The binder covers a broad surface of a GyrI-like domain-containing protein from a Rhizobiaceae bacterium. Helices carrying both hydrophobic and charged side chains flank a stretch of strands, with loops around the rim.

Target sequence: MCLMCGDATLDHAFGLTERPAHRLAGRFWSGTFEEAAKGALHPLIEAAKELSARSADLWKSPIVGLTWNDRPDDFRYFVGIETEHSAVGFDQLDVPEMQCAGLWHAPGAGTVVESYGRLMRGLKEAGIARDQSFCDQREEYPPDIDLTAPPSLRLLLPVRR

Starting minibinder, 63 residues: MKTEEELIEIAKKILKEYFDEDTELLAGFFKEDGTPASIVVEDEDGNIYFSPAPDDVEITIIR

Structures and outcomes here all come from computation, and none has been checked by experiment. Each candidate is made from, and compared with, the working design, meaning the best one so far. Mutated residues always belong to the binder, and the partners they touch belong to the target.

## Candidate 1

Problem: Glu17, in the binder's helix, makes a backbone hydrogen bond to the target's Arg121. What happens with isoleucine in place of Glu17?

Solution: The predicted effect is strongly negative, and no reliable binding arrangement emerges. A backbone bond does not explain this, but isoleucine may disturb the helix or remove a useful charge near the arginine.

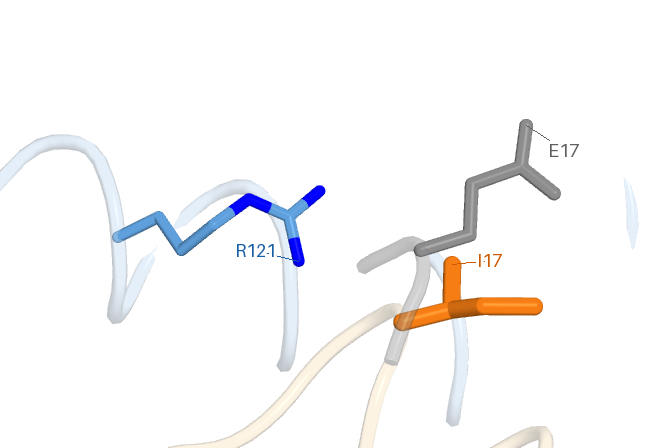
Isoleucine in place of Glu17 near Arg121, with the old side chain gray, the new one orange and target residues blue. Here and below, any dashes link polar atoms that lie close in one sampled model; the text follows the consensus of the predictions, so the two can differ.

## Candidate 2

Problem: Ile14, in the helix, grazes the target's Val113 and Glu114, while Ile39, in the second strand, rests on Val113. How does the binder fare with leucine in place of Ile14 and phenylalanine in place of Ile39?

Solution: The predicted effect is positive, and this becomes the working design. Leu14 packs against Glu114, and Phe39 stays on Val113. The binder's Val41 and Tyr49 gain contact with the target's Met120 and Leu157, respectively. Fuller hydrophobic packing probably helps, though neither mutation can be credited alone.

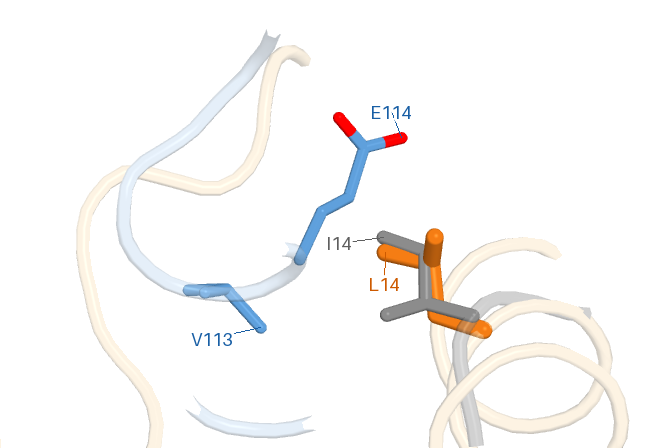
Leucine in place of Ile14, with the target's Val113 and Glu114.

## Candidate 3

Problem: In the third strand, Asn47 lightly touches the target's Arg130 and Gln132. Tyr49 packs against Met120, Arg130 and Leu157 and hydrogen-bonds to Arg130. What follows from proline in place of Asn47 and isoleucine in place of Tyr49?

Solution: Here the predicted effect is negative. Pro47 meets the target's Asn69, and Ile49 moves to Phe33, Thr67, Asn69 and Phe75, with a backbone bond to Gln137. The binder's Ile48 loses its bond to Asn69 and reaches Met120 and Arg130. This exchange of partners suggests that the strand has slipped into a poorer alignment.

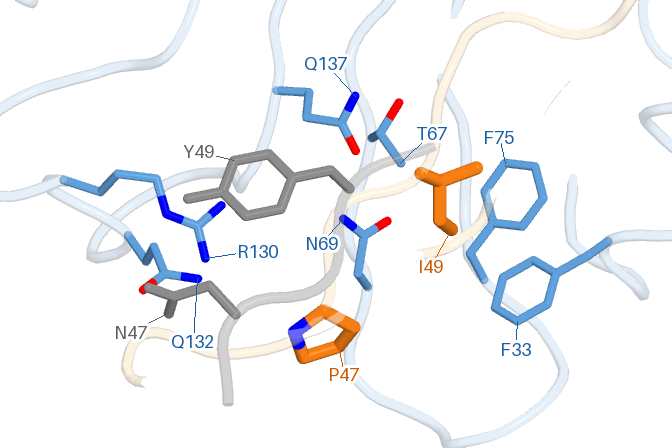
Isoleucine in place of Tyr49 and proline in place of Asn47, with target residues including Phe33, Asn69 and Arg130.

## Candidate 4

Problem: The loop residue Pro36 sits on the target's Val113, Tyr49 bonds to Arg130, and Val57, in another loop, lies against Ala37 and Lys38. What comes of tyrosine in place of Pro36, methionine in place of Tyr49 and tryptophan in place of Val57?

Solution: Together they have a strongly negative predicted effect. Tyr36 only brushes Thr111, while Trp57 bonds to the backbone of the target's Ala37. Met49 still packs against Met120 and Leu157 but lacks a hydroxyl for Arg130. Losing that bond, or proline's rigidity, may contribute.

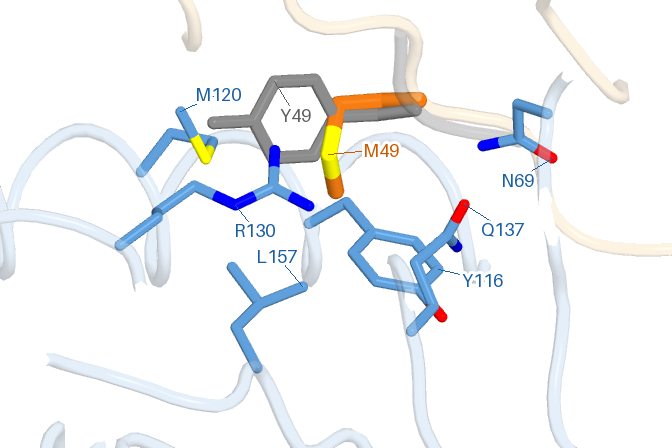
Methionine in place of Tyr49, with target residues including Tyr116, Met120 and Arg130.

## Candidate 5

Problem: Just past the helix, Phe19 covers the target's Val113, Tyr116, Gly117 and Met120, and Asp20 forms a salt bridge with Lys124. What do isoleucine in place of Phe19 and glutamate in place of Asp20 do?

Solution: The predicted effect is negative, by a large margin. Glu20 keeps the salt bridge, but Ile19 makes only faint contact with Gly117 and Met120. A flat ring probably fits the space over the target's glycine better than a shorter, branched side chain.

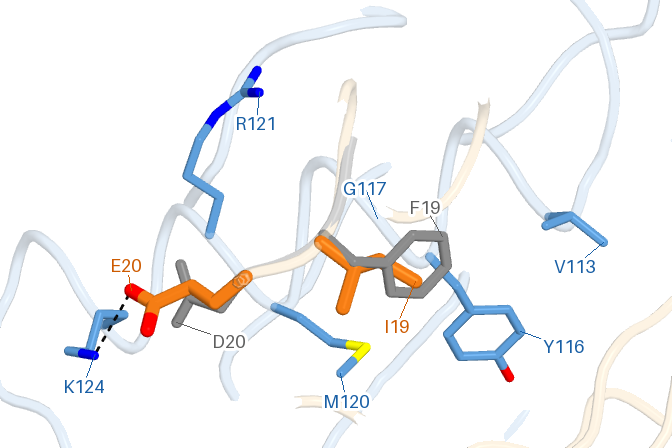
Isoleucine in place of Phe19 and glutamate in place of Asp20, with target residues including Gly117, Met120 and Lys124.

## Candidate 6

Problem: Phe29, in the first strand, lies on the target's Phe33, Glu34 and Ala37, and Ser38, in the second, skims Val113. What results from tyrosine in place of Phe29 and alanine in place of Ser38?

Solution: This pair's predicted effect is negative. Tyr29 keeps the packing and adds a bond to Glu34's backbone, while Ala38 makes little contact. However, the binder's Ser51 loses its bond to Glu139, and its Pro52 leaves Phe75 and Tyr77. The local gain may come at the cost of that loop's fit.

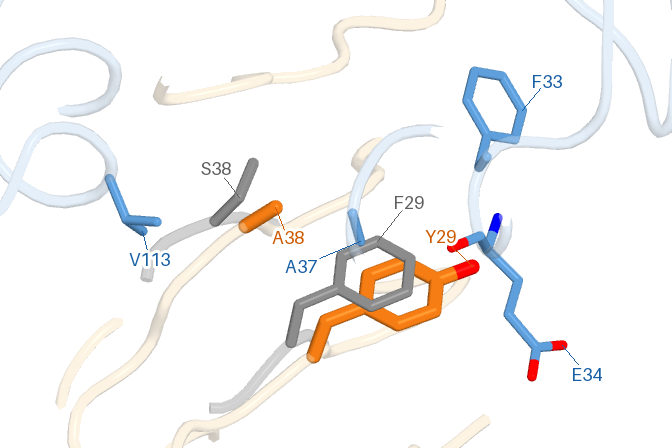
Tyrosine in place of Phe29 and alanine in place of Ser38, with the target's Phe33, Glu34, Ala37 and Val113.

## Candidate 7

Problem: Glu17 bonds through its backbone to the target's Arg121, and Phe39 rests on Val113. What is the effect of alanine in place of Glu17 and leucine in place of Phe39?

Solution: The predicted effect is sharply negative. Ala17 and Leu39 keep those contacts, though the binder's Val41 leaves Met120, so contacts explain little. As with isoleucine at position 17, the missing negative charge may matter, but so may the smaller side chain at 39.

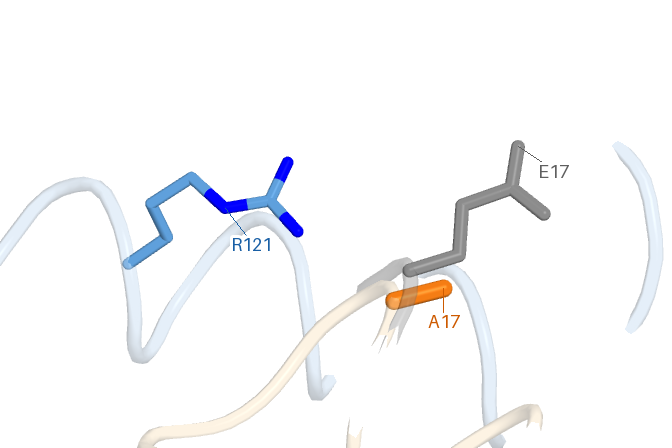
Alanine in place of Glu17, with the target's Arg121.

## Candidate 8

Problem: Pro36 packs against the target's Val113, and the binder's Ala37, in the second strand, is in slight contact with Val112 and Val113. What happens with lysine in place of Pro36 and serine in place of Ala37?

Solution: A strongly negative effect is predicted, and the binder cannot be placed with confidence. Both mutations bring polar groups toward a hydrophobic patch, and lysine also frees a loop that proline restrains. Either could be responsible.

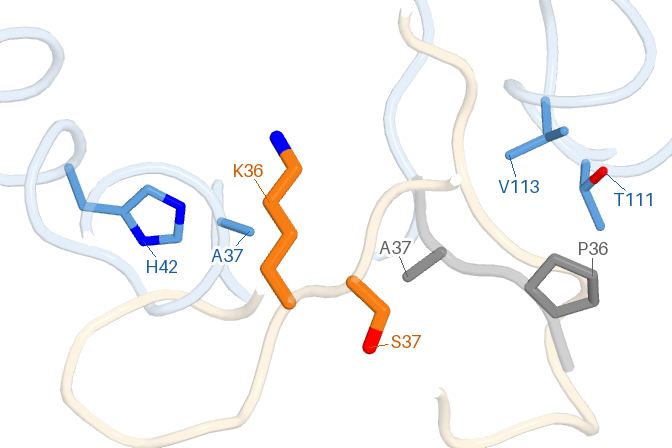
Lysine in place of Pro36 and serine in place of Ala37, overlaid on the working design's pose near the target's Thr111 and Val113.

## Candidate 9

Problem: Leu26, in the first strand, grazes the target's Pro72. The binder's Ala37 grazes Val112 and Val113, and Asn47 does the same to Arg130 and Gln132. What about phenylalanine in place of Leu26, leucine in place of Ala37 and aspartate in place of Asn47?

Solution: The predicted effect is strongly negative, with no dependable model of the complex. The old contacts are too light to explain it. The larger side chains might crowd the binder's own fold.

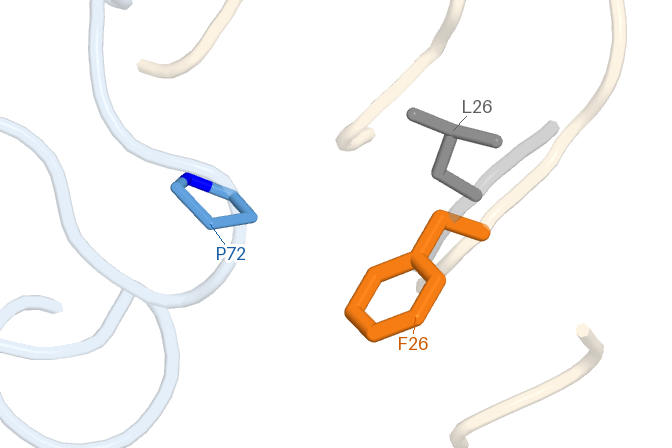
Phenylalanine in place of Leu26, with the target's Pro72.

## Candidate 10

Problem: Tyr18, in the helix, packs against the target's Glu114, and Leu26 is at the edge of Pro72. What do lysine in place of Tyr18 and arginine in place of Leu26 bring?

Solution: They bring a strongly negative predicted effect and leave the binder's placement uncertain. Lys18 would sit near the target's Arg118 and Arg121, so repulsion is plausible. Arg26 could also unsettle the binder's strand.

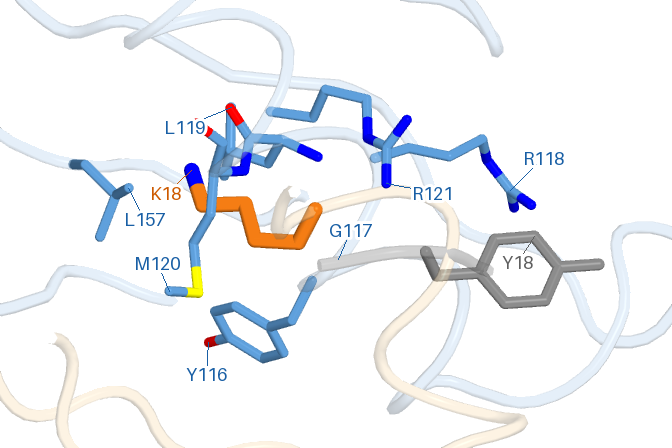
Lysine in place of Tyr18, overlaid on the working design's pose near the target's Gly117, Arg118 and Arg121.

## Candidate 11

Problem: The binder's Ala37 makes only glancing contact with the target's Val112 and Val113. What does valine in place of Ala37 do alone?

Solution: Its predicted effect is positive, and it joins the working design. Val37 merely skims Thr111, so the benefit is probably indirect: valine favors strands and may adjust how the binder sits. The binder's Tyr18 gains Arg118, Phe39 gains Thr111 and Val41 gains Val113, although Phe19 gives up Tyr116, Met120 and its backbone bond to Arg121.

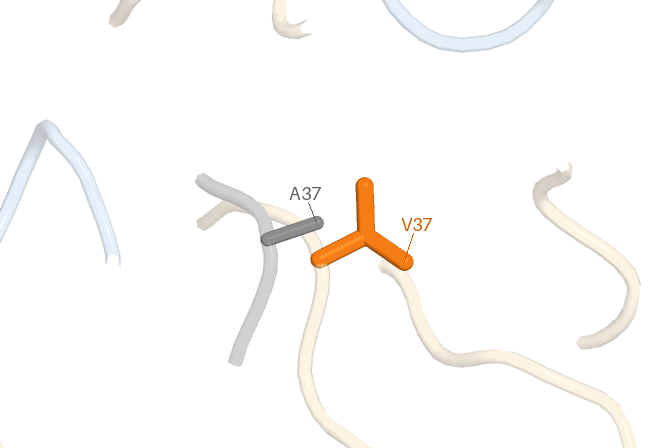
Valine in place of Ala37, with no target residue close enough to be drawn.

## Candidate 12

Problem: Tyr18 now lies along the target's Glu114, Gly117 and Arg118, bonding to Arg118. Glu42, in the second strand, has no steady partner, and the loop residue Pro54 packs against His42, Leu147 and Pro151. What follows from histidine in place of Tyr18, arginine in place of Glu42 and glutamine in place of Pro54?

Solution: The predicted effect is positive, and all three carry forward. His18 keeps the packing and makes a backbone bond to Arg121, while Arg42 just reaches Pro72. Gln54 hydrogen-bonds to the target's Ala37 backbone and, through its own backbone, to His42. The binder's Ala53 and Asp55 gain Tyr141 and Ala149, respectively. A better-anchored loop is plausible, but the credit cannot be divided.

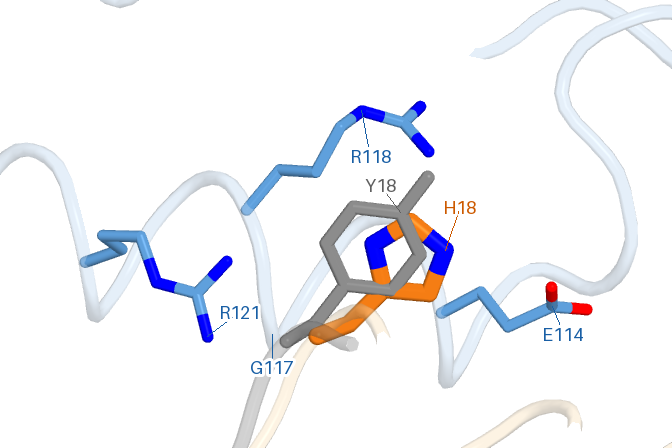
Histidine in place of Tyr18, with the target's Glu114, Gly117, Arg118 and Arg121.

## Candidate 13

Problem: Phe29 rests on the target's Glu34 and Ala37, and Val40, in the second strand, on Phe33. How do serine in place of Phe29 and glutamate in place of Val40 fare?

Solution: The predicted effect is heavily negative. Both new residues hardly reach the target, and the binder's Phe50, Pro52 and Gln54 lose contacts too. A small polar group and a charge are probably poor cover for the hydrophobic surface around the target's Phe33 and Ala37.

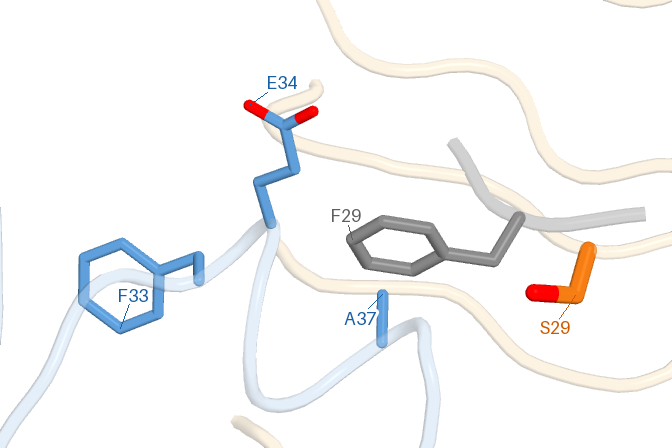
Serine in place of Phe29, with the target's Phe33, Glu34 and Ala37.

## Candidate 14

Problem: Phe19 covers the target's Val113 and Gly117, Asn47 now hydrogen-bonds to Gln132, and Gln54 bonds to Ala37 and His42. What happens with aspartate in place of Phe19, glutamate in place of Asn47 and proline in place of Gln54?

Solution: The predicted effect is strongly negative, and no trustworthy arrangement is found. Aspartate would put a charge on a hydrophobic patch, and proline cannot donate hydrogen bonds, so several causes are possible.

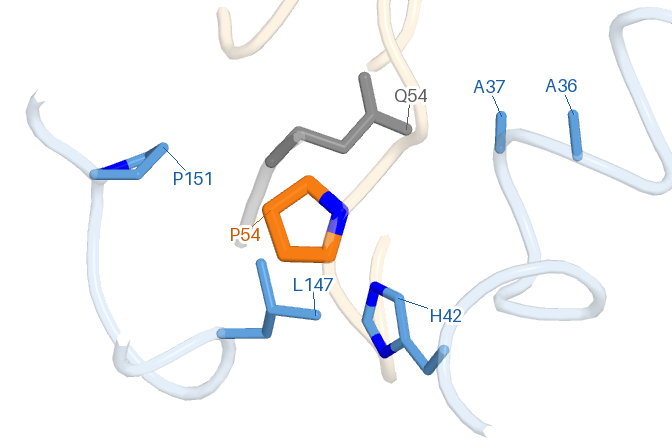
Proline in place of Gln54, overlaid on the working design's pose near the target's Ala37, His42 and Pro151.

## Candidate 15

Problem: Asn47 bonds to the target's Gln132, and Gln54 to Ala37 and His42. With Phe19 retained, what do aspartate in place of Asn47 and proline in place of Gln54 do?

Solution: A large negative effect is predicted. Asp47 only brushes Arg130 and Gln132, and Pro54 scarcely meets His42. The lost hydrogen bonds are a likely cause. Earlier working designs tolerate proline at 54, so its cost may depend on the other mutations.

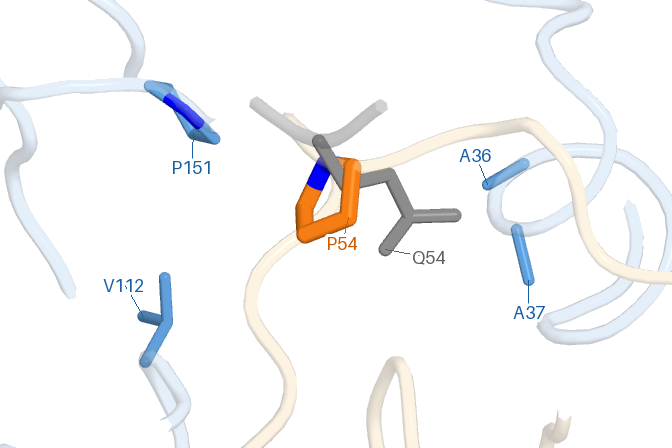
Proline in place of Gln54, with the target's Ala36, Ala37, Val112 and Pro151.

## Candidate 16

Problem: Leu26 packs against the target's Pro72, and Phe39 against Thr111 and Val113. Ile48, in the third strand, contacts Phe33, Asn69, Arg71 and Pro72. What comes of methionine in place of Leu26, aspartate in place of Phe39 and threonine in place of Ile48?

Solution: The predicted effect is severely negative, leaving no credible placement for the binder. Aspartate and threonine make separate packing sites more polar, which probably removes much of the drive to bury them.

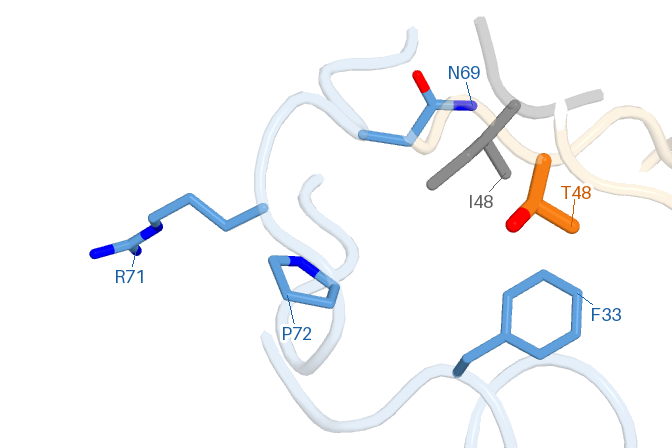
Threonine in place of Ile48, with the target's Phe33, Asn69, Arg71 and Pro72.

## Candidate 17

Problem: His18 lies along the target's Glu114, Gly117 and Arg118, Asp20 pairs with Lys124, and Phe29 rests on Glu34 and Ala37. What results from glutamate in place of His18, glutamine in place of Asp20 and leucine in place of Phe29?

Solution: The predicted effect is about neutral, so the working design stays. Glu18 forms salt bridges with Arg118 and Arg121, Gln20 loses the one with Lys124, and Leu29 keeps only Ala37. The binder's Phe50 loses Ala37 and its bond to Gln137. Gains and losses may roughly cancel.

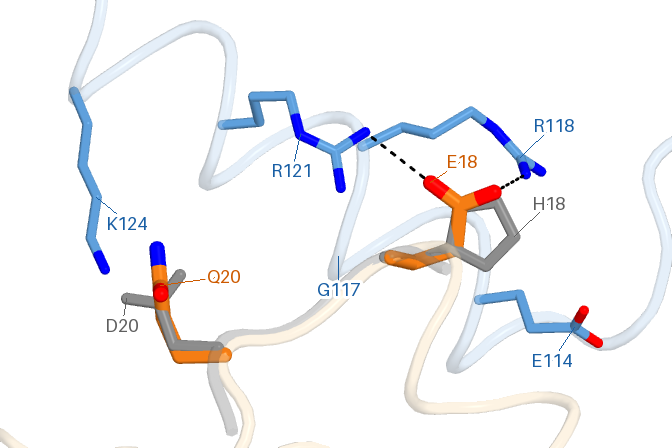
Glutamate in place of His18 and glutamine in place of Asp20, with target residues including Arg118, Arg121 and Lys124.

## What the target wants

The best design overall is candidate 12, which carries Leu14, His18, Val37, Phe39, Arg42 and Gln54. Its interface is modelled with confidence and predicted to be far better than the starting one.

Final sequence: MKTEEELIEIAKKLLKEHFDEDTELLAGFFKEDGTPVSFVVRDEDGNIYFSPAQDDVEITIIR

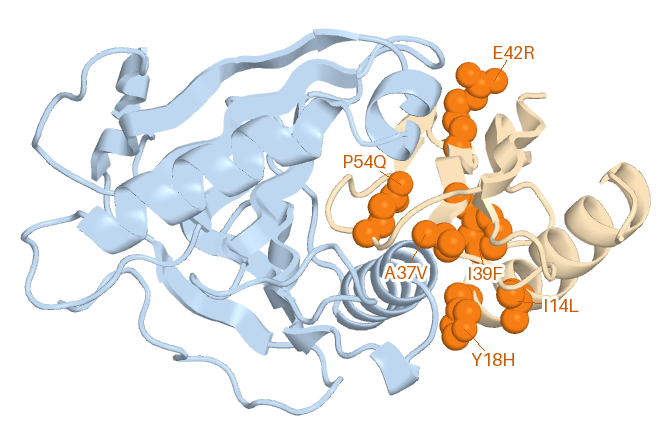
The final complex, with the target pale blue, the binder pale orange and side chains that differ from the start as orange spheres.

The predictions favor hydrophobic cover for two target patches. The binder's Phe19, Phe39 and Val41 gather around Val113, while its Phe29, Val40, Ile48 and Phe50 cover the area around Phe33 and Ala37. The binder's Pro52 rests on Leu41, Phe75 and Tyr77, though no candidate mutates it or Phe50. Valine at binder position 37 seems to support the fit indirectly.

Around these patches, the predictions favor polar partners: Tyr49 for the target's Arg130, Asn47 for Gln132, and Gln54 for Ala37 and His42. Facing the target's Arg118, Arg121 and Lys124, they favor keeping Glu17, with histidine or perhaps glutamate at 18 and an acidic residue at 20.

They disfavor small or charged residues at the hydrophobic sites, a positive charge at 18, and replacing Pro36 or Tyr49. Most of these mutations come in combinations, so the advice is firmest for keeping Glu17 and using Val37, the positions changed alone.